Interviewer: What is the target?

Designer: A carrier domain-containing protein from Streptomyces, possibly just one domain of it. The site is mostly helical, with some loop residues.

Interviewer: Here is the target: MADNSVPQTFEELRAAVAGRVGLSPAEIGKEDSLFEVGLDSVTAQSLIGSWRRAGLDRPTHEFLDSPTLGGWWRLLAKG

And the starting nanobody, numbered sequentially rather than by an antibody scheme: QVQLQESGGGLVQAGGSLRLSCTTSGLTFRILLMSWFRQAPGEEREFVGAIDLNTDLTDYADSVKGRFTISRDNAKNTFYLQMNSLKTEDTAVYYCAALVQEPTRPYRLEYYWGQGTQVTVSS

In silico complex, binder last:
């Protein structure tokens, strides 16, 4: 079971996403579209939801509006 | 393809309540979020709130938290915005919006917008 706590570093975020899409972290660039690398929308919503259940106070729509590791990290680092 | 129609707007005195409805039709794609936005004359469109249709989590702008509530009735394909304790600064055209993943463009999500409904709060 992948850890569903809120990522504390960019590399933890990259690893969490890579695990969900079946890629190594090195295969996902910071500004790659997460949907293009294989993250489907249901998985994205569920991942964000798991972080919110673990205490993240950021709205889901902000993640879906900016679906890159860079965009998600900016939201996580401030939330 | 996805069509949204708002209703329920009108004139109300400050402190009053209104319930807006958003009915969806032509739905052949997955809707991820249903959102409400508003726009006052001469201002940019402002996020009001949203419900995630996969997780049922809701989000609200700080200016409306505790006063506005989003709910849905899946049997009627209808989403609601209950607006309580209305203030004159809530006066705006209110839009519902659906964030959709289209089957022919699965790599990006697109918003579809309704035509808007006017809410006017008088002092």
């Amino acid at each position: 079971m992948a850890d569903n706590s809120v990522p504390q570093t960019f590399e933890e975020l990259r690893a969490a996403v890579a695990g969900r899409v079946g890629l190594s972290p090195a295969e996902i660039g910071k500004e790659d579209s997460l949907f293009e690398v294989g993250l489907d929308s249901v998985t994205a919503q569920s991942l964000i939801g798991s972080w919110r259940r673990a205490g993240l106070d950021r709205p889901t729509h902000e993640f879906l509006d900016s679906p890159t590791l860079g965009g998600w990290w900016r939201l996580l680092a401030k939330g | 393809q996805v069509q949204l129609q708002e209703s329920g707007g009108g004139l109300v005195q400050a402190g009053g309540s209104l319930r807006l409805s958003c009915t969806t039709s032509g739905l052949t794609f997955r809707i991820l979020l249903m959102s409400w936005f508003r726009q006052a004359p001469g201002e940019e469109r402002e996020f009001v709130g949203a419900i995630d249709l996969n997780t049922d989590l809701t989000d609200y702008a700080d200016s409306v938290k505790g006063r506005f509530t989003i709910s849905r009735d899946n049997a009627k394909n209808t989403f609601y915005l209950q607006m309580n304790s209305l203030k004159t600064e809530d006066t705006a055209v209110y839009y519902c919006a659906a964030l959709v993943q289209e089957p022919t463009r699965p790599y990006r999500l697109e918003y579809y917008w309704g035509q808007g409904t006017q809410v006017t709060v008088s002092s």

How do they meet?

Designer: The binder's CDR1 and CDR2 loops surround target Gln45, CDR2 also reaches Arg52, and CDR3 spans Phe35 to Asp65. Every structure and outcome here is computed, not measured in a lab.

Interviewer: Each mutant builds on the best design so far, the parent. Is this binder improved by Q101E, P106R and Y107H, all in CDR3?

Designer: The prediction says so, and this becomes the parent. Tyr107 rested against target Glu36; His107 does too, while also touching Phe35 and hydrogen-bonding to its backbone. Glu101 keeps the bond to target Ser41, and Arg106 makes no lasting contact. The added bond may help, but no replacement is tested alone.

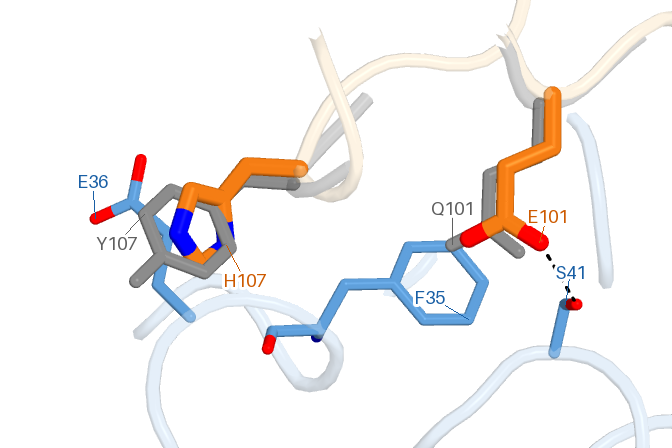
Y107H and Q101E near target Phe35, Glu36 and Ser41, with old side chains gray, new ones orange and target residues blue. These views use one predicted model apiece and draw its polar contacts as dashes; the text goes by what most predictions agree on, which may be fewer bonds.

Interviewer: Would swapping the parent for the N54T, D59S, L109F mutant improve our hit?

Designer: No, a large predicted setback, with no reliable binding pose. The parent's Asn54 hydrogen-bonds to target Ser46, Asp59 forms a salt bridge with Arg52, and Leu109 lies against Phe35. Serine has no charge to sustain that bridge, one possible cause.

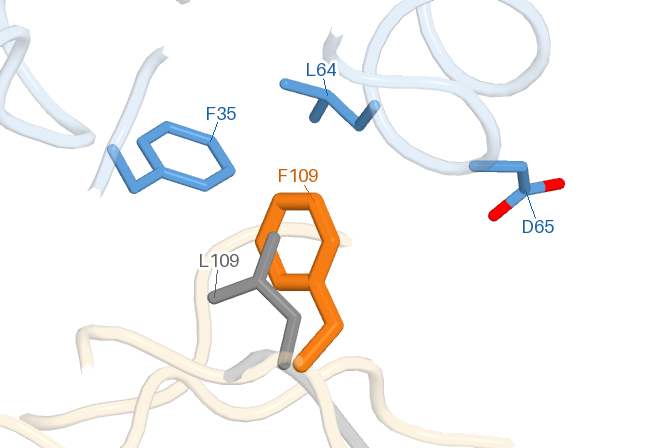
L109F overlaid on the parent's pose, near target Phe35, Leu64 and Asp65.

Interviewer: Would R30I, L99V and L109R together bind better or worse?

Designer: Far worse, by prediction, and the pose becomes uncertain. Isoleucine cannot make Arg30's hydrogen bonds from CDR1 to target Ser41 and Gln45. In CDR3, valine shortens the side chain meeting target Leu64, and arginine brings charge toward the greasy Phe35. Any could hurt.

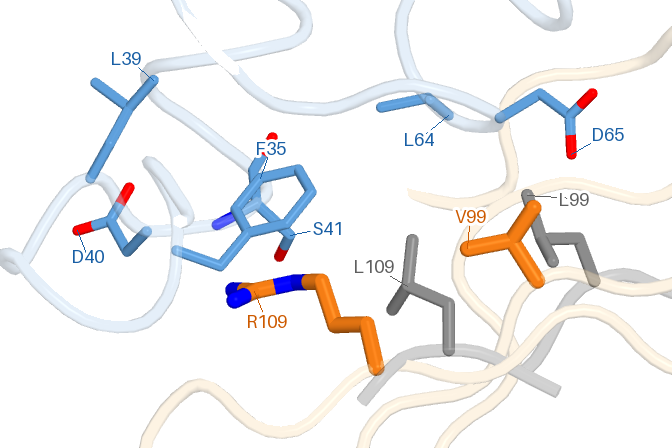
L109R and L99V near target Phe35, Ser41 and Leu64.

Interviewer: If the parent acquires L57Q in CDR2, which way does binding move?

Designer: Sharply downward, the model suggests. Gln57 keeps leucine's contact with target Arg52 and adds a hydrogen bond to Gly49's backbone. But binder Arg30 and Asn54 lose their bonds to Ser41 and Ser46, and binder Leu33 leaves Leu64. A local gain seems to unsettle the wider fit.

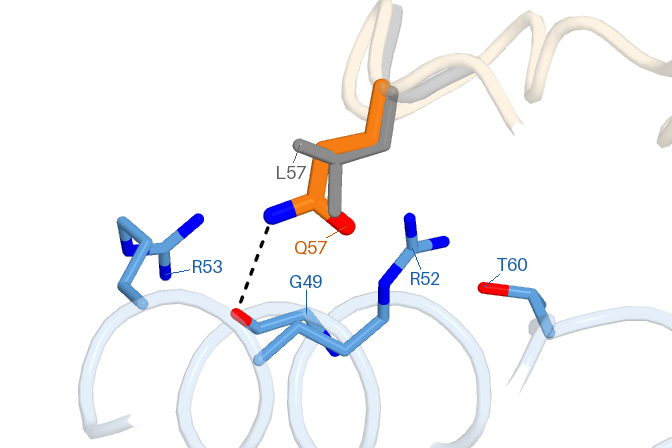
L57Q beside target Gly49, Arg52 and Arg53.

Interviewer: Is L32V in CDR1 an upgrade?

Designer: Yes, a predicted upgrade, and the new parent. Like leucine, valine touches target Ser41 and Gln45 and bonds to Gln45 through its backbone. Binder Leu33 loses Leu64 here too, so the contacts don't explain the gain.

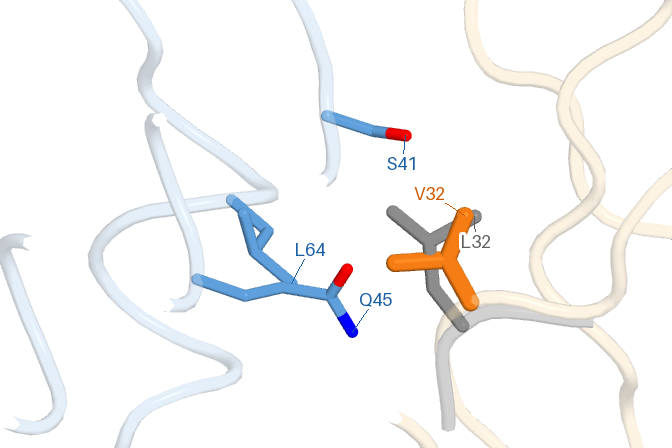
L32V beside target Ser41 and Gln45.

Interviewer: What is the expected outcome of L33F with E101M?

Designer: Probably much diminished binding, without a convincing pose. Phenylalanine may crowd target His61, where Leu33 sits, and methionine gives up the carboxylate that bonds to target Ser41.

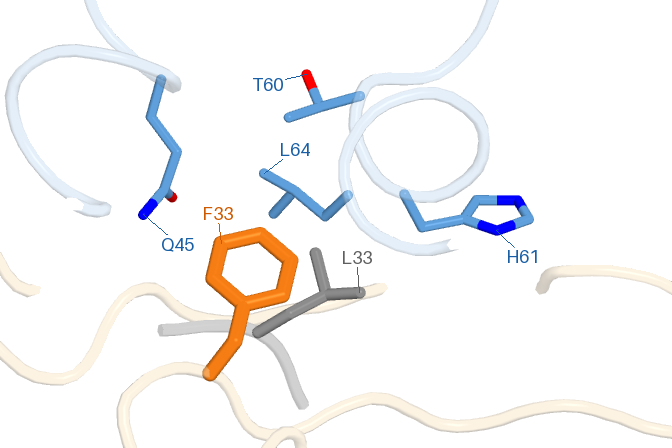
L33F near target Thr60, His61 and Leu64.

Interviewer: Do R30L, L57R and L109H improve the binder?

Designer: It appears not; predicted binding worsens greatly, and no clear pose emerges. Arg30's hydrogen bonds are forfeited, a positive charge replaces leucine beside target Arg52, and polar histidine replaces the leucine against target Phe35. The blame can't be divided.

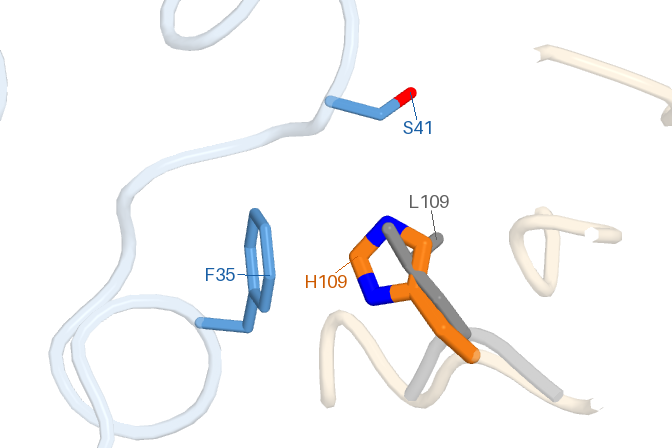
L109H overlaid on the parent's pose, near target Phe35 and Ser41.

Interviewer: Would switching to L57R, T58S and D59Y improve our hit?

Designer: No, the prediction is a severe setback, with placement unresolved. All three parent residues engage target Arg52, Thr58 through its backbone. Removing an acid and adding a base there plausibly turns attraction into repulsion.

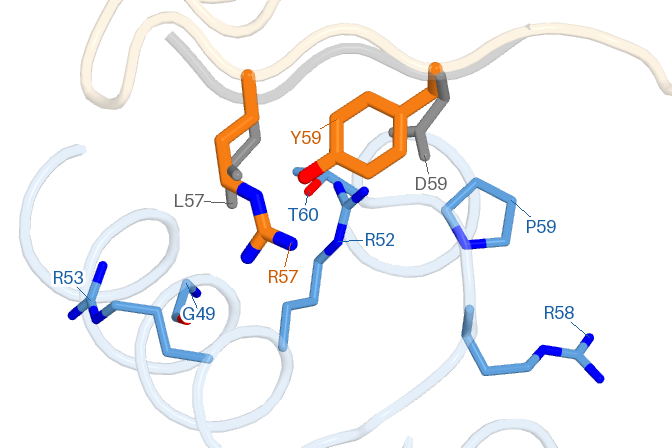
D59Y and L57R overlaid on the parent's pose, around target Arg52, Pro59 and Thr60.

Interviewer: Would N54L with L57M bind better or worse?

Designer: Better in the model, so both are carried forward. Asn54 touched target Gln45, and Leu54 adds Val42. Leu57 touched target Arg52, and the longer, flexible Met57 adds Gly49 and Arg53. Broader nonpolar contact is a likely reason, though either replacement could be responsible.

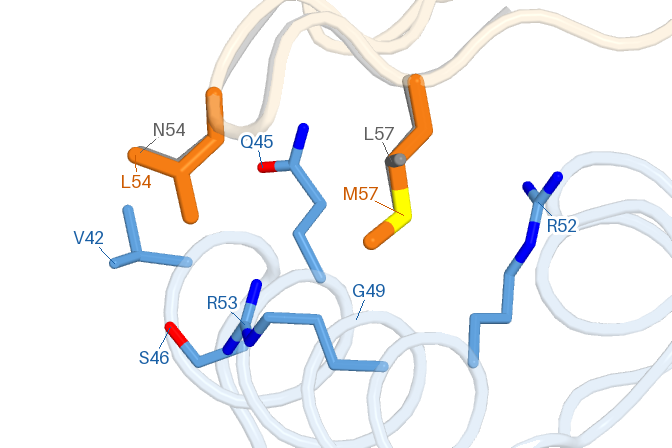
N54L and L57M along target Val42, Gln45, Gly49, Arg52 and Arg53.

Interviewer: Suppose the parent acquires D52E, L53Y and L54F in CDR2. Where does binding go?

Designer: Steeply down, by prediction. Glu52 keeps aspartate's bond to target Gln45 and gains a bond to Thr60 and a salt bridge with Arg52. However, Tyr53 finds no stable partner, and Phe54 retains only Val42. Binder Arg30 loses its Gln45 bond, Thr58 its Arg52 bond, and Met57 its Gly49 contact. The larger side chains may displace the loop.

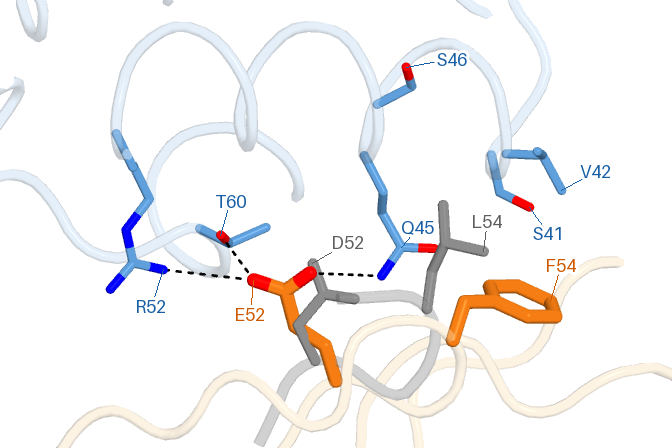
D52E and L54F near target Val42, Gln45, Arg52 and Thr60.

Interviewer: Is D59Q with L99Y an upgrade?

Designer: No, a major predicted downgrade, lacking a dependable pose. Glutamine can hydrogen-bond but has no charge to pair with target Arg52, and tyrosine may be too bulky for leucine's place against target Leu64.

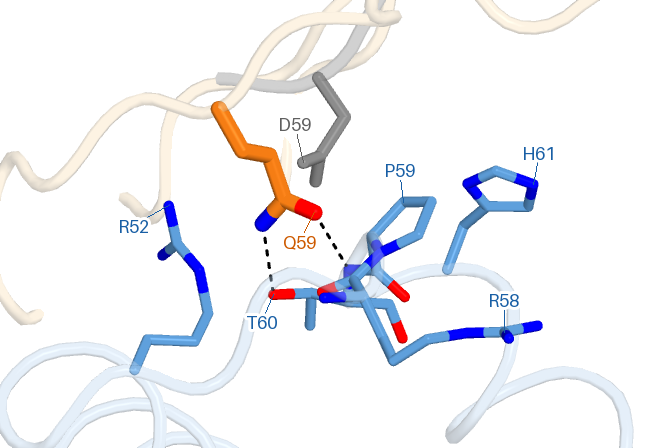
D59Q near target Arg52, Pro59 and Thr60.

Interviewer: What should we expect from R30Q with V32F?

Designer: Probably much weaker binding. Gln30 holds none of arginine's contacts. Phe32 keeps Gln45 and reaches target Ser41 and Leu64, yet binder Thr58 loses its Arg52 bond and Tyr111 no longer lies against Asp65. The ring's extra reach apparently cannot compensate.

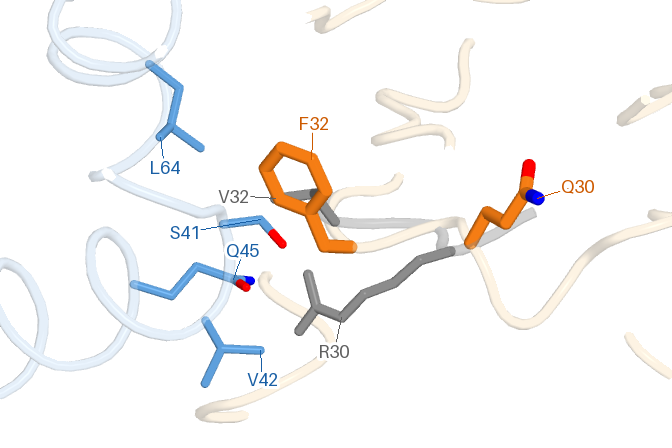
V32F and R30Q near target Ser41, Val42, Gln45 and Leu64.

Interviewer: Is the binder improved by D52H and R106Y?

Designer: No, modelled binding falls heavily, and the pose is in doubt. Binder Asp52 hydrogen-bonds to target Gln45, while Arg106 only grazes Phe35. That makes histidine the likelier culprit, though this is unproven.

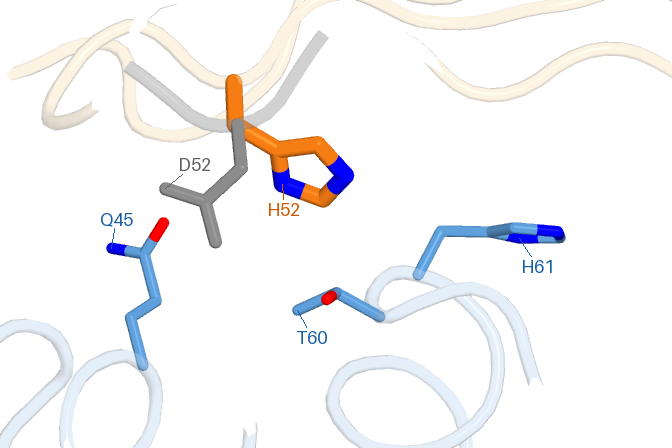
D52H near target Gln45, Thr60 and His61.

Interviewer: Would taking Y111R in CDR3 improve our hit?

Designer: No, it's predicted to be a lateral change, so the parent stays. Tyrosine leans against target Asp65 and hydrogen-bonds to it; arginine forms a salt bridge instead. The two interactions seem of similar value here.

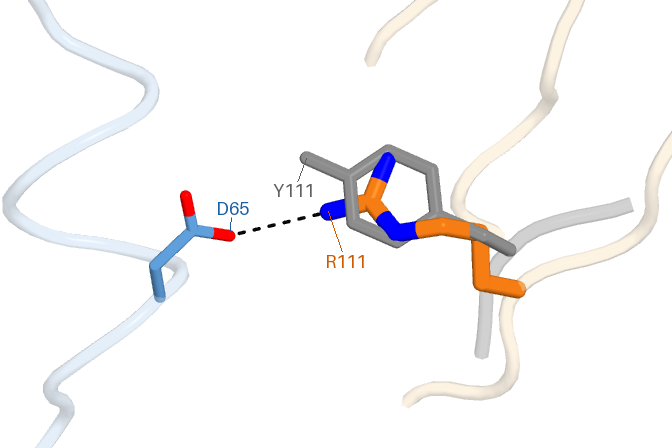
Y111R beside target Asp65.

Interviewer: Would R30K, L53Y and L54E bind better or worse?

Designer: Much worse in the model, which cannot place the binder with confidence. Lysine keeps the charge but lacks arginine's branched hydrogen-bonding tip. Tyrosine enlarges a residue that merely brushes target Gln45, and glutamate brings charge toward nonpolar Val42. Each may contribute.

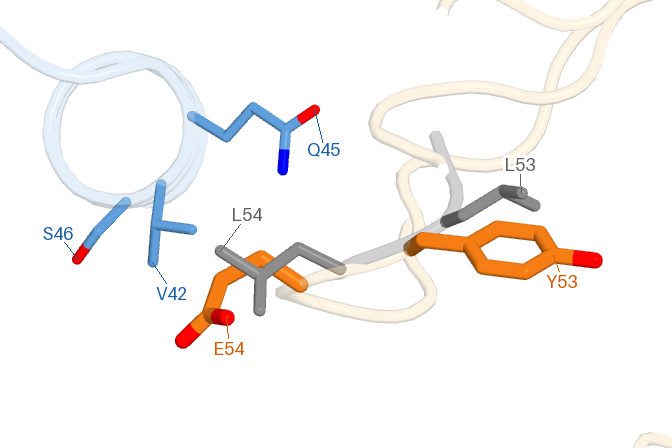
L54E and L53Y near target Val42, Gln45 and Ser46.

Interviewer: With R30N, L54N and M57L, which direction would binding take?

Designer: Far downward, most likely. Asn30 has no consistent target contact. Asn54 trades nonpolar contact with target Val42 for a bond to its backbone, and Leu57 keeps only Arg52. Binder Thr55 picks up Gln45, but this seems small recompense for undoing an earlier gain and losing Arg30.

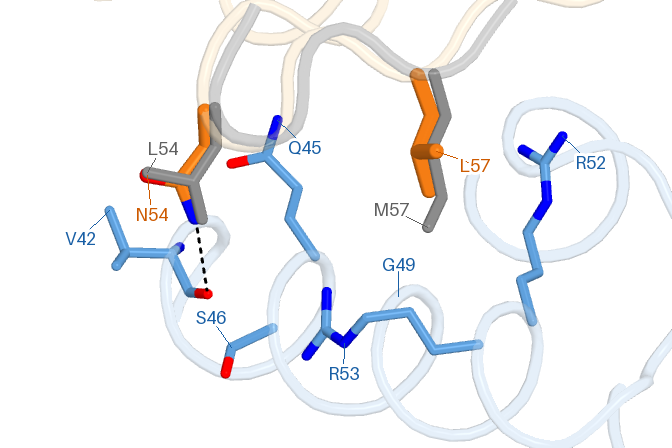
L54N and M57L along target Val42, Gln45, Gly49, Arg52 and Arg53.

Interviewer: Is D52T with D59G an upgrade?

Designer: No, a steep computed downgrade, with no trustworthy pose. Both aspartates go: one bonds to target Gln45, the other to Arg52 and Thr60's backbone. Threonine may not reach as well, and glycine has no side chain to offer.

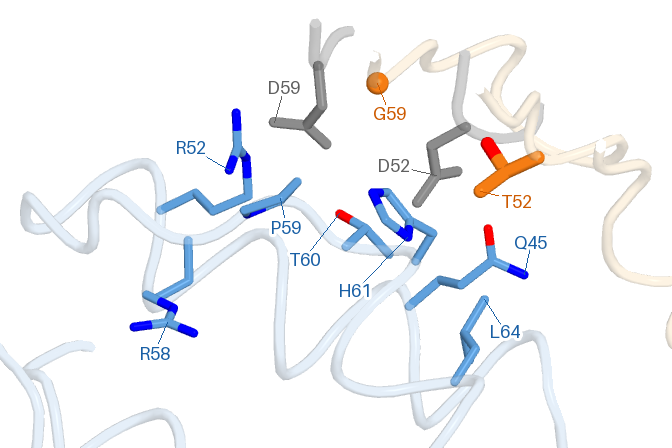
D59G and D52T near target Gln45, Arg52, Pro59 and Thr60.

Interviewer: Which design comes out best?

Designer: The one carrying L32V, N54L, L57M, Q101E, P106R and Y107H. It is predicted to bind far better than the start, with a confidently modelled interface: QVQLQESGGGLVQAGGSLRLSCTTSGLTFRIVLMSWFRQAPGEEREFVGAIDLLTDMTDYADSVKGRFTISRDNAKNTFYLQMNSLKTEDTAVYYCAALVEEPTRRHRLEYYWGQGTQVTVSS

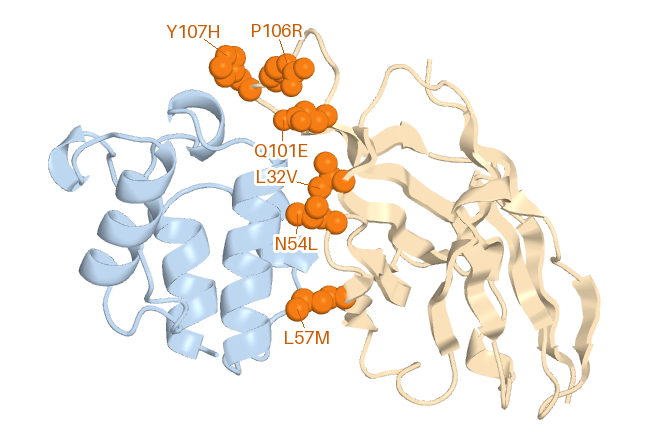
The final complex, target pale blue and binder pale orange, with side chains changed from the start as orange spheres.

Interviewer: So what does this target want from a binder?

Designer: The predictions favor a polar core: binder Arg30 bonding to target Ser41 and Gln45, Asp52 to Gln45, and Asp59 and Thr58's backbone to Arg52. Every mutant replacing that arginine or either aspartate fares much worse, though always alongside other replacements.

Around that core, they favor moderately sized nonpolar side chains: binder Val32 at target Gln45, Leu33 at His61, Leu54 at Val42, Met57 along Gly49 to Arg53, Leu99 at Leu64 and Leu109 at Phe35. Binder Glu101 and His107 supply hydrogen bonds to target Ser41 and Phe35's backbone, and target Asp65 accepts either tyrosine or arginine at binder position 111.

They argue against bulky rings or charges at those nonpolar positions, against positive charge near target Arg52, and against any new hydrogen bond that costs established contacts elsewhere.